Student: The target is a DUF739 family protein from Dialister invisus.

Target sequence: MVNLKKLNQSIIQSGVKKEYIAKELGITSQALYNKLKGKVEFKVSEVYNISKILRLTQEDITSIFFTQNVEFKSTKKVR

Starting antibody Fv: VH: QVQLQESGPGLVAPSQSLSITCTVSGFSLTNYHVNWVRQPPGKGLEWLGMILLLGDTLYNSALKSRLSISKDNSKSQVFLKMNSLHTDDTARYYCARDAGTSGLYWGQGTTLTVSS VL: DIVLTQSPASLSASVGETVTITCRASGNIGKNVAWYQQKQGKSPQLLVYYASNLADGVPSRFSGSGSGTQYSLKINSLQPEDFGSYYCQHMSPYSVTFGGGTKLEIK

Backbone model:
């Protein structure tokens, strides 16, 4: 569902501190850490807000938050 | 090919309002953010504000009370409006495609002169 | 709000020289820095993004570097077409900030 590697890379490239992201999402730094490690899913509102904070393009949003559903469907090309 | 073209009135009297249109091609306004930046003659670049791909706007806090940015995705147009013009608003006005940390791609700019 | 201070404000150099322009941020900006070249009468053009990545088509004599609050644009072996103005830029979640610019003139 979420490409956590690309998401973490986008956070690094933006220069925005994770503490700031957590504050803007209305969650603790630990809760954000758990989401970034894949232990807890992102809420829809969190996906929207983090995309805004990081200035993501539509291509970035799609590749980070929606790629996994498309990837499994595209294995119809033969695995 | 990505292109942005600004179109505005050229000359406006003080106290009036400015409307500038940025027409884009080669990309969709649903995929990229767009910034407005101005440059007074012989001076540096001043960010005015932006519209995000999902429609939210951000403004230079010093100018926010006078600015409004909007867009029409279907017409590939972004609009800048500025009220209460004075001669210090004389500048070249640019729109620019924003891909986040990958930087800005600029239009040609259009010159606004505010004069009696 | 982040403030970017460019130095020098103007610089005279000869063709073939190497010059360095600096951009100091009022706080850590995490390499989220871009550099633009603006030739007389033209719009700005992207040179460098993410502090050190060259934009497509930019000659390899341009390079960017830095971390934290200190960033630099270096131009090796200046060419006649390199004279003009240079601006650094940072994006934050709320705004875009430009440095004051550096005018590079032929000596």
């Amino acid at each position: 569902m979420v490409n956590l590697k690309k998401l973490n890379q986008s956070i690094i490239q933006s220069g925005v501190k994770k503490e700031y992201i957590a504050k803007e999402l209305g969650i603790t730094s630990q809760a954000l850490y758990n989401k970034l490690k894949g232990k807890v899913e992102f809420k829809v509102s969190e996906v929207y807000n983090i995309s805004k904070i990081l200035r993501l393009t539509q291509e970035d949003i799609t590749s980070i938050f929606f790629t996994q559903n498309v990837e499994f469907k595209s294995t119809k090309k033969v695995r | 090919q990505v292109q942005l073209q600004e179109s505005g009135p050229g000359l406006v009297a003080p106290s009036q309002s400015l409307s500038i249109t940025c027409t884009v091609s080669g990309f969709s306004l649903t995929n990229y953010h767009v910034n407005w930046v101005r440059q007074p003659p012989g001076k540096g670049l001043e960010w005015l504000g932006m519209i995000l791909l999902l429609g939210d706007t951000l403004y230079n806090s010093a100018l926010k009370s006078r600015l409004s940015i909007s867009k029409d995705n279907s017409k590939s147009q972004v609009f800048l409006k500025m009220n209460s013009l004075h001669t210090d608003d004389t500048a070249r006005y640019y729109c620019a495609r924003d891909a986040g940390t990958s930087g800005l791609y600029w239009g040609q700019g259009t010159t606004l002169t505010v004069s009696s | 709000d982040i403030v970017l201070t460019q130095s020098p404000a103007s610089l005279s150099a000869s063709v073939g020289e190497t010059v360095t322009i600096t951009c100091r941020a009022s706080g850590n900006i995490g390499k989220n820095v871009a550099w633009y070249q603006q030739k007389q009468g033209k719009s700005p053009q992207l040179l460098v993004y993410y502090a050190s990545n060259l934009a497509d088509g930019v000659p390899s004599r341009f390079s960017g570097s830095g971390s934290g609050t200190q960033y630099s644009l270096k131009i090796n072996s200046l060419q006649p077409e390199d004279f003009g103005s240079y601006y650094c830029q940072h994006m934050s979640p709320y705004s875009v900030t430009f440095g004051g610019g550096t005018k590079l003139e032929i000596k």

Tutor: All structures and binding effects here are computed, not measured.

Student: Numbering each chain sequentially, HC Asn31 contacts target Gln58, including a backbone-to-backbone hydrogen bond. True or false: asparagine 31 to aspartate changes binding very little.

Tutor: False; predicted binding deteriorates sharply. Asp31 keeps those contacts, so they don't explain the loss. The added negative charge may be unwelcome.

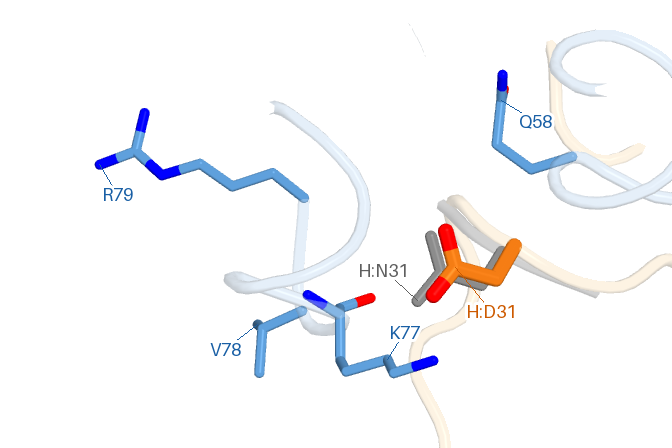
HC asparagine 31 to aspartate near target Gln58, with the old side chain overlaid in gray, the new in orange and the target in blue. Dashes in these pictures mark polar contacts in a single prediction; a bond that most other predictions lack is treated as absent in the text.

Student: LC Pro93 rests against target Val16, Tyr20 and Ile53. If proline 93 to valine were the only difference, would binding remain the same?

Tutor: No, it is predicted to fall steeply, and the mutant has no reliable pose. Proline's rigid ring probably shapes the loop to fit this hydrophobic patch.

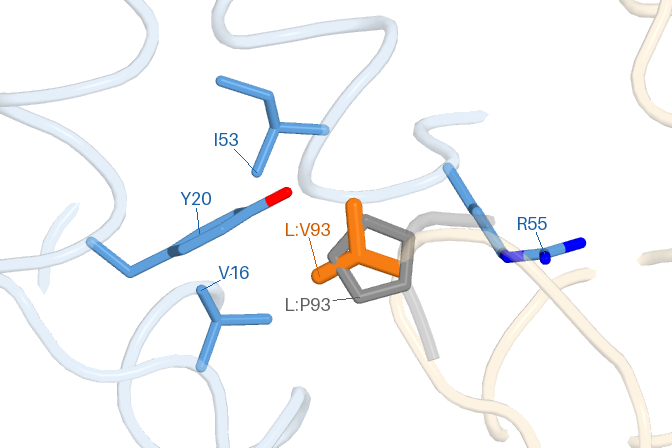
LC proline 93 to valine, with target Val16, Tyr20 and Ile53.

Student: HC Leu53 contacts target Thr57. What's the likely effect of leucine 53 to phenylalanine?

Tutor: Likely a loss in binding. The ring also reaches target Gln58 and Ile61, but more contact need not mean a better fit.

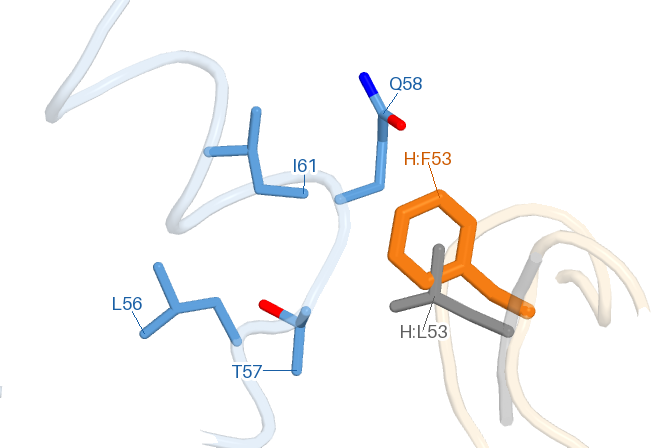
HC leucine 53 to phenylalanine, with target Thr57, Gln58 and Ile61.

Student: HC Leu54 lies against target Tyr48. True or false: leucine 54 to asparagine changes binding very little.

Tutor: False; modelled binding deteriorates greatly, with no dependable pose. A small polar amide probably cannot replace hydrophobic contact with that ring.

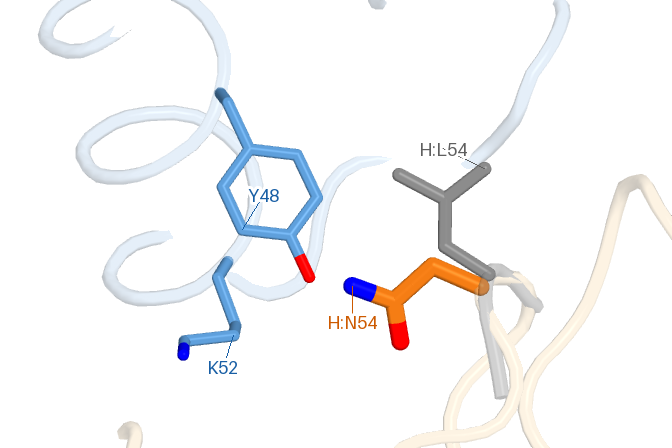
HC leucine 54 to asparagine, overlaid on the earlier pose near target Tyr48.

Student: LC Ile29 grazes target Gly15. With isoleucine 29 to histidine, would binding remain the same?

Tutor: No, a large decrease is predicted. His29 only brushes target Ser14 and Gly15. LC Asn32 loses its hydrogen bond to the target's Ser14 backbone, while HC Tyr32 leaves target Thr57 and LC Pro93 leaves target Ile53.

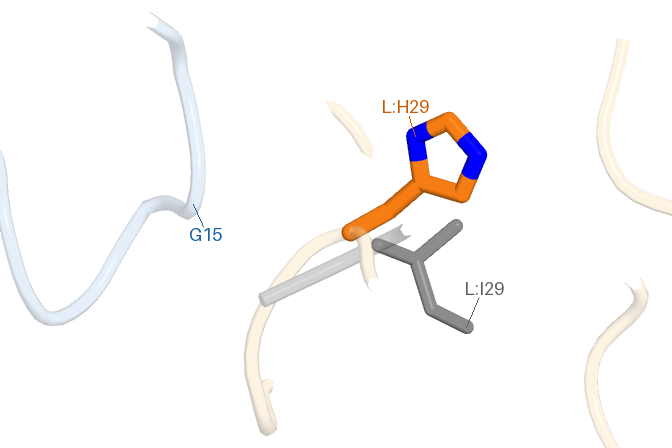
LC isoleucine 29 to histidine, with target Gly15.

Student: What's the likely effect of LC isoleucine 29 to glutamine instead?

Tutor: Likely a large loss. Gln29 skims the same residues, and although LC Tyr50 gains a hydrogen bond to the target's Gln13 backbone, the LC Asn32 bond disappears again. Both mutants suggest that hydrophobic Ile29 supports its loop.

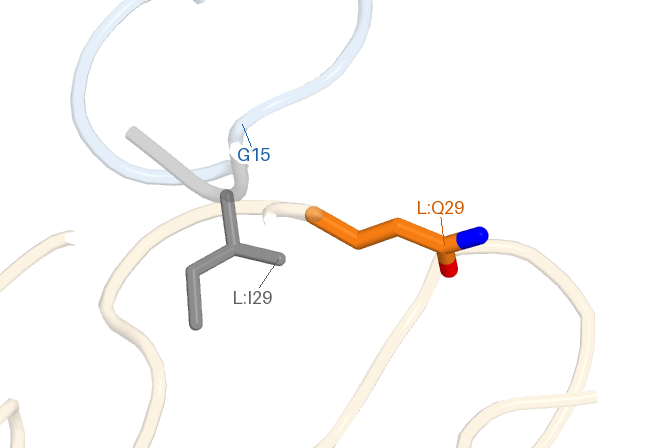
LC isoleucine 29 to glutamine, with target Gly15.

Student: HC Ala99 lightly touches target Thr57. True or false: alanine 99 to isoleucine changes binding very little.

Tutor: False; computed binding deteriorates sharply. Ile99 makes no lasting target contact, and HC His33 loses its hydrogen bond to the target's Arg55 backbone. The bulk may displace neighboring loops.

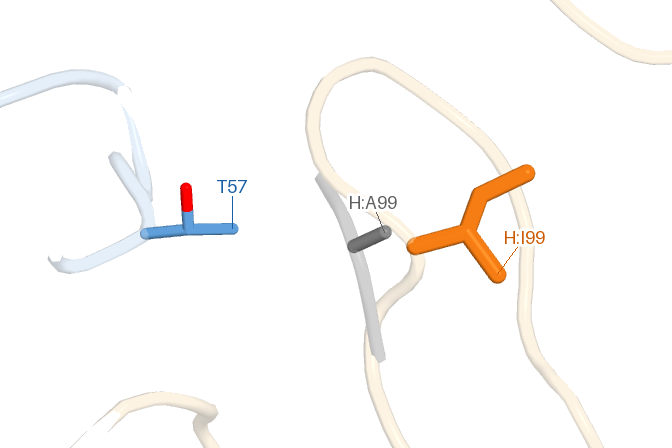
HC alanine 99 to isoleucine, with target Thr57.

Student: HC Leu58 just brushes target Arg55. With leucine 58 to tyrosine, would binding remain the same?

Tutor: No, it is predicted to increase, making this the running best. Tyr58 only grazes target Lys52, and LC Tyr94 loses contact with target Tyr20, so the contacts leave the gain unexplained.

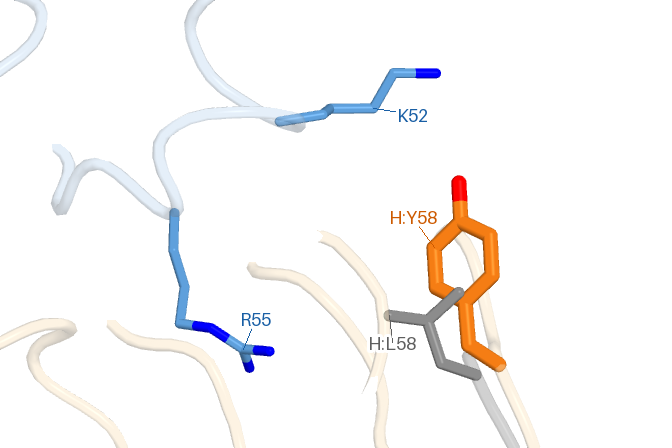
HC leucine 58 to tyrosine, with target Lys52 and Arg55.

Student: HC Leu52 sits against target Lys52. What's the likely effect of leucine 52 to tyrosine?

Tutor: Likely a gain, and it carries forward. Tyr52 lies against target Ser51 and Lys52 and hydrogen-bonds to their backbones, while HC Leu53 reaches target Ile61. Tyrosine probably helps by adding a hydroxyl while preserving nonpolar contact.

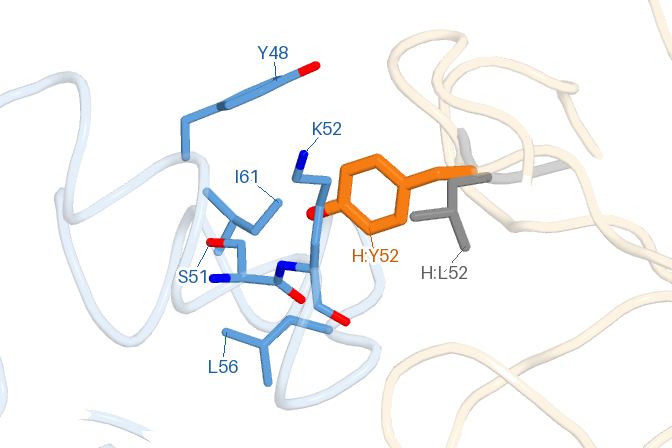
HC leucine 52 to tyrosine, with target Ser51, Lys52 and Ile61.

Student: HC Leu53 now contacts target Thr57, Gln58 and Ile61; HC Asp56 hydrogen-bonds to target Tyr48 and forms a salt bridge with target Lys52. True or false: leucine 53 to lysine plus aspartate 56 to glutamate changes binding very little.

Tutor: False; predicted binding deteriorates greatly, leaving no trustworthy pose. Lysine may put charge on a partly hydrophobic surface, or glutamate may overshoot its partners; we cannot separate the effects.

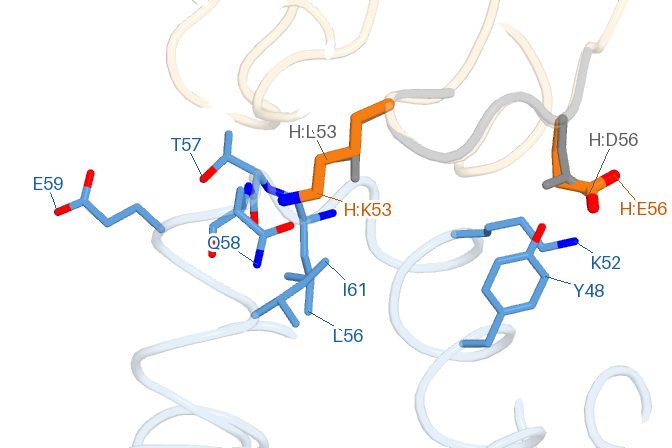
HC leucine 53 to lysine and aspartate 56 to glutamate, overlaid on the earlier pose near target Tyr48, Lys52 and Thr57.

Student: HC Ala99 still grazes target Thr57. With alanine 99 to aspartate, would binding remain the same?

Tutor: No, a decrease is expected. Asp99 merely brushes target Arg55 and Thr57. HC Tyr52 loses its bond to target Ser51, and HC Leu53 leaves target Ile61. As with isoleucine, outgrowing alanine seems to disturb the neighbors.

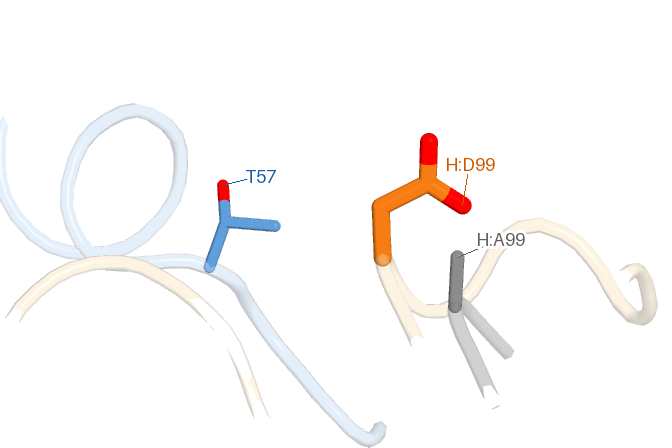
HC alanine 99 to aspartate, with target Thr57.

Student: HC Tyr52 bonds to the backbone of target Ser51 and Lys52, and HC Asp98 forms a salt bridge with target Arg55. What's the likely effect of tyrosine 52 to leucine with aspartate 98 to glutamate?

Tutor: Likely no real change, so the running best stays. Leu52 gives up those hydrogen bonds, while Glu98 keeps the bridge and lies closer along target Arg55. Glutamate might offset losing tyrosine, but it is never tested alone.

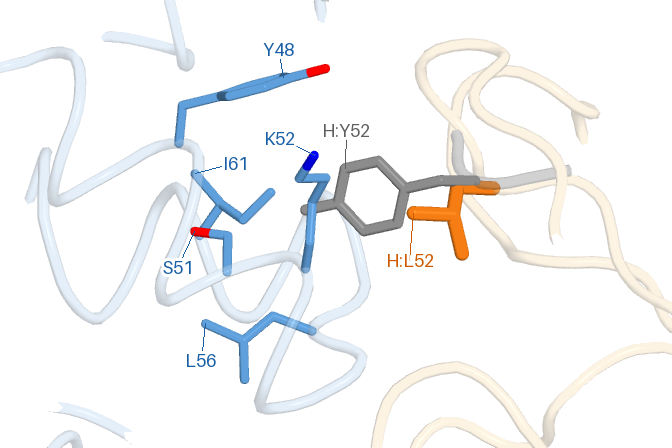
HC tyrosine 52 to leucine, with target Ser51 and Lys52.

Student: HC Tyr58 now hydrogen-bonds to target Lys52, and LC Tyr50 contacts target Gln13. True or false: HC tyrosine 58 to glutamine plus LC tyrosine 50 to arginine changes binding very little.

Tutor: True, as predicted, and neither is kept. HC Gln58 has no steady target contact, while LC Arg50 still meets target Gln13. New bonds from HC Asn31 to the backbone of target Gln58 and Glu59 may balance losses at HC His33, Tyr52 and position 58.

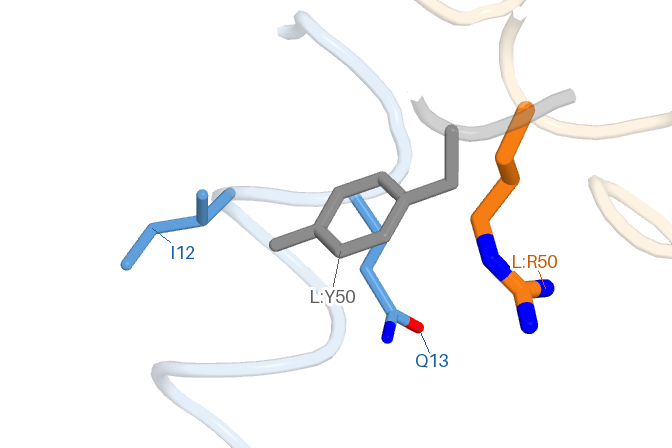
LC tyrosine 50 to arginine, with target Ile12 and Gln13.

Student: HC Leu104 makes no consistent target contact. With leucine 104 to phenylalanine, would binding remain the same?

Tutor: Yes, about the same in the model, so leucine stays. Phe104 doesn't engage the target either, which probably explains the tolerance.

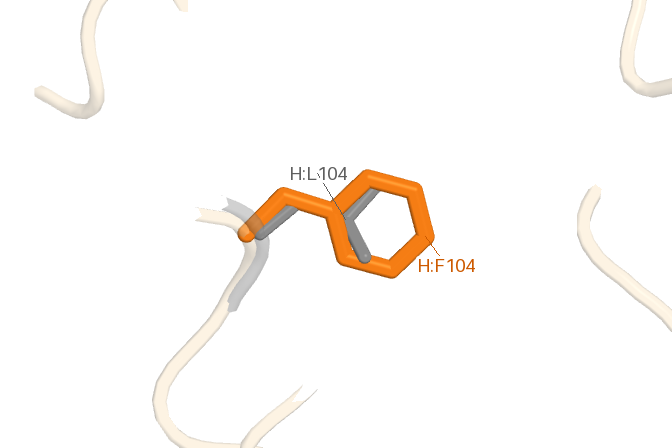
HC leucine 104 to phenylalanine, with no target residue close enough to draw.

Student: HC Leu54 contacts target Tyr48, and LC Val96 skims target Arg55. What's the likely effect of HC leucine 54 to phenylalanine with LC valine 96 to threonine?

Tutor: Likely a gain, and both join the running best. Phe54 spreads across target Tyr48, Ser51, Lys52 and Ile61, while Thr96 hydrogen-bonds to target Arg55. Broader hydrophobic cover and a new hydroxyl may outweigh the bonds lost from HC His33 to target Arg55 and HC Tyr52 to target Ser51. Neither substitution can be credited alone.

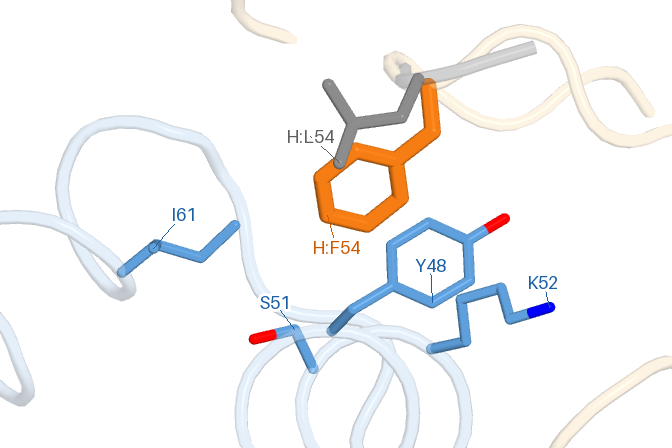
HC leucine 54 to phenylalanine, with target Tyr48, Ser51, Lys52 and Ile61.

Student: LC Gly30 lightly touches target Ile12, Gln13 and Gly15. True or false: glycine 30 to lysine changes binding very little.

Tutor: True by prediction, so glycine stays. Lys30 rests on target Gly15 and LC Tyr94 reaches target Lys52, but HC Thr101 leaves target Gln13, perhaps an even trade.

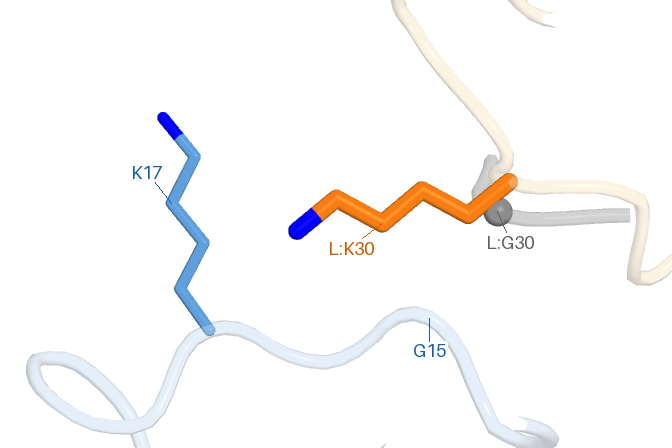
LC glycine 30 to lysine, with target Gly15 and Lys17.

Student: HC Asn35 grazes target Arg55. With asparagine 35 to phenylalanine, would binding remain the same?

Tutor: No, it is predicted to decrease. Phe35 presses against target Arg55, while HC Asp98 keeps its salt bridge but loses its close packing there. The ring probably crowds the site.

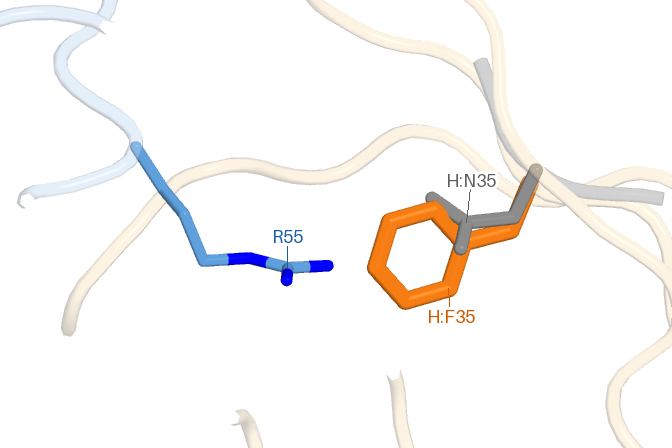
HC asparagine 35 to phenylalanine, with target Arg55.

Student: Which design is best overall?

Tutor: The one with HC Tyr52, Phe54 and Tyr58 and LC Thr96. It is predicted to bind far better than the start, with a confidently modelled interface.

Final sequences: VH: QVQLQESGPGLVAPSQSLSITCTVSGFSLTNYHVNWVRQPPGKGLEWLGMIYLFGDTYYNSALKSRLSISKDNSKSQVFLKMNSLHTDDTARYYCARDAGTSGLYWGQGTTLTVSS VL: DIVLTQSPASLSASVGETVTITCRASGNIGKNVAWYQQKQGKSPQLLVYYASNLADGVPSRFSGSGSGTQYSLKINSLQPEDFGSYYCQHMSPYSTTFGGGTKLEIK

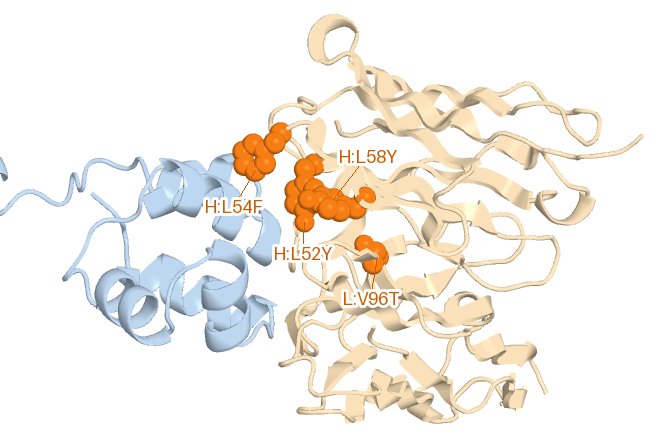
The final complex, with the target pale blue, the binder pale orange and the changed side chains as orange spheres.

Student: What does this target want from a binder?

Tutor: The predictions favor surrounding target Arg55 with an acid at HC 98, contact from HC His33 and Met50, and hydrogen bonds from LC Thr96 and the backbone of LC Ser92 and Ser95. Around target Tyr48 and Lys52, they favor tyrosines at HC 52 and 58, a hydrophobic residue at HC 54 and the salt bridge from HC Asp56. They also favor keeping LC Pro93 on its hydrophobic patch, LC Asn32 bonded to target Ser14, and leucine at HC 53.

They disfavor aspartate at HC 31, polar replacements for LC Ile29 or at HC 54, and extra bulk at HC 35, 53 or 99, even when it adds contact.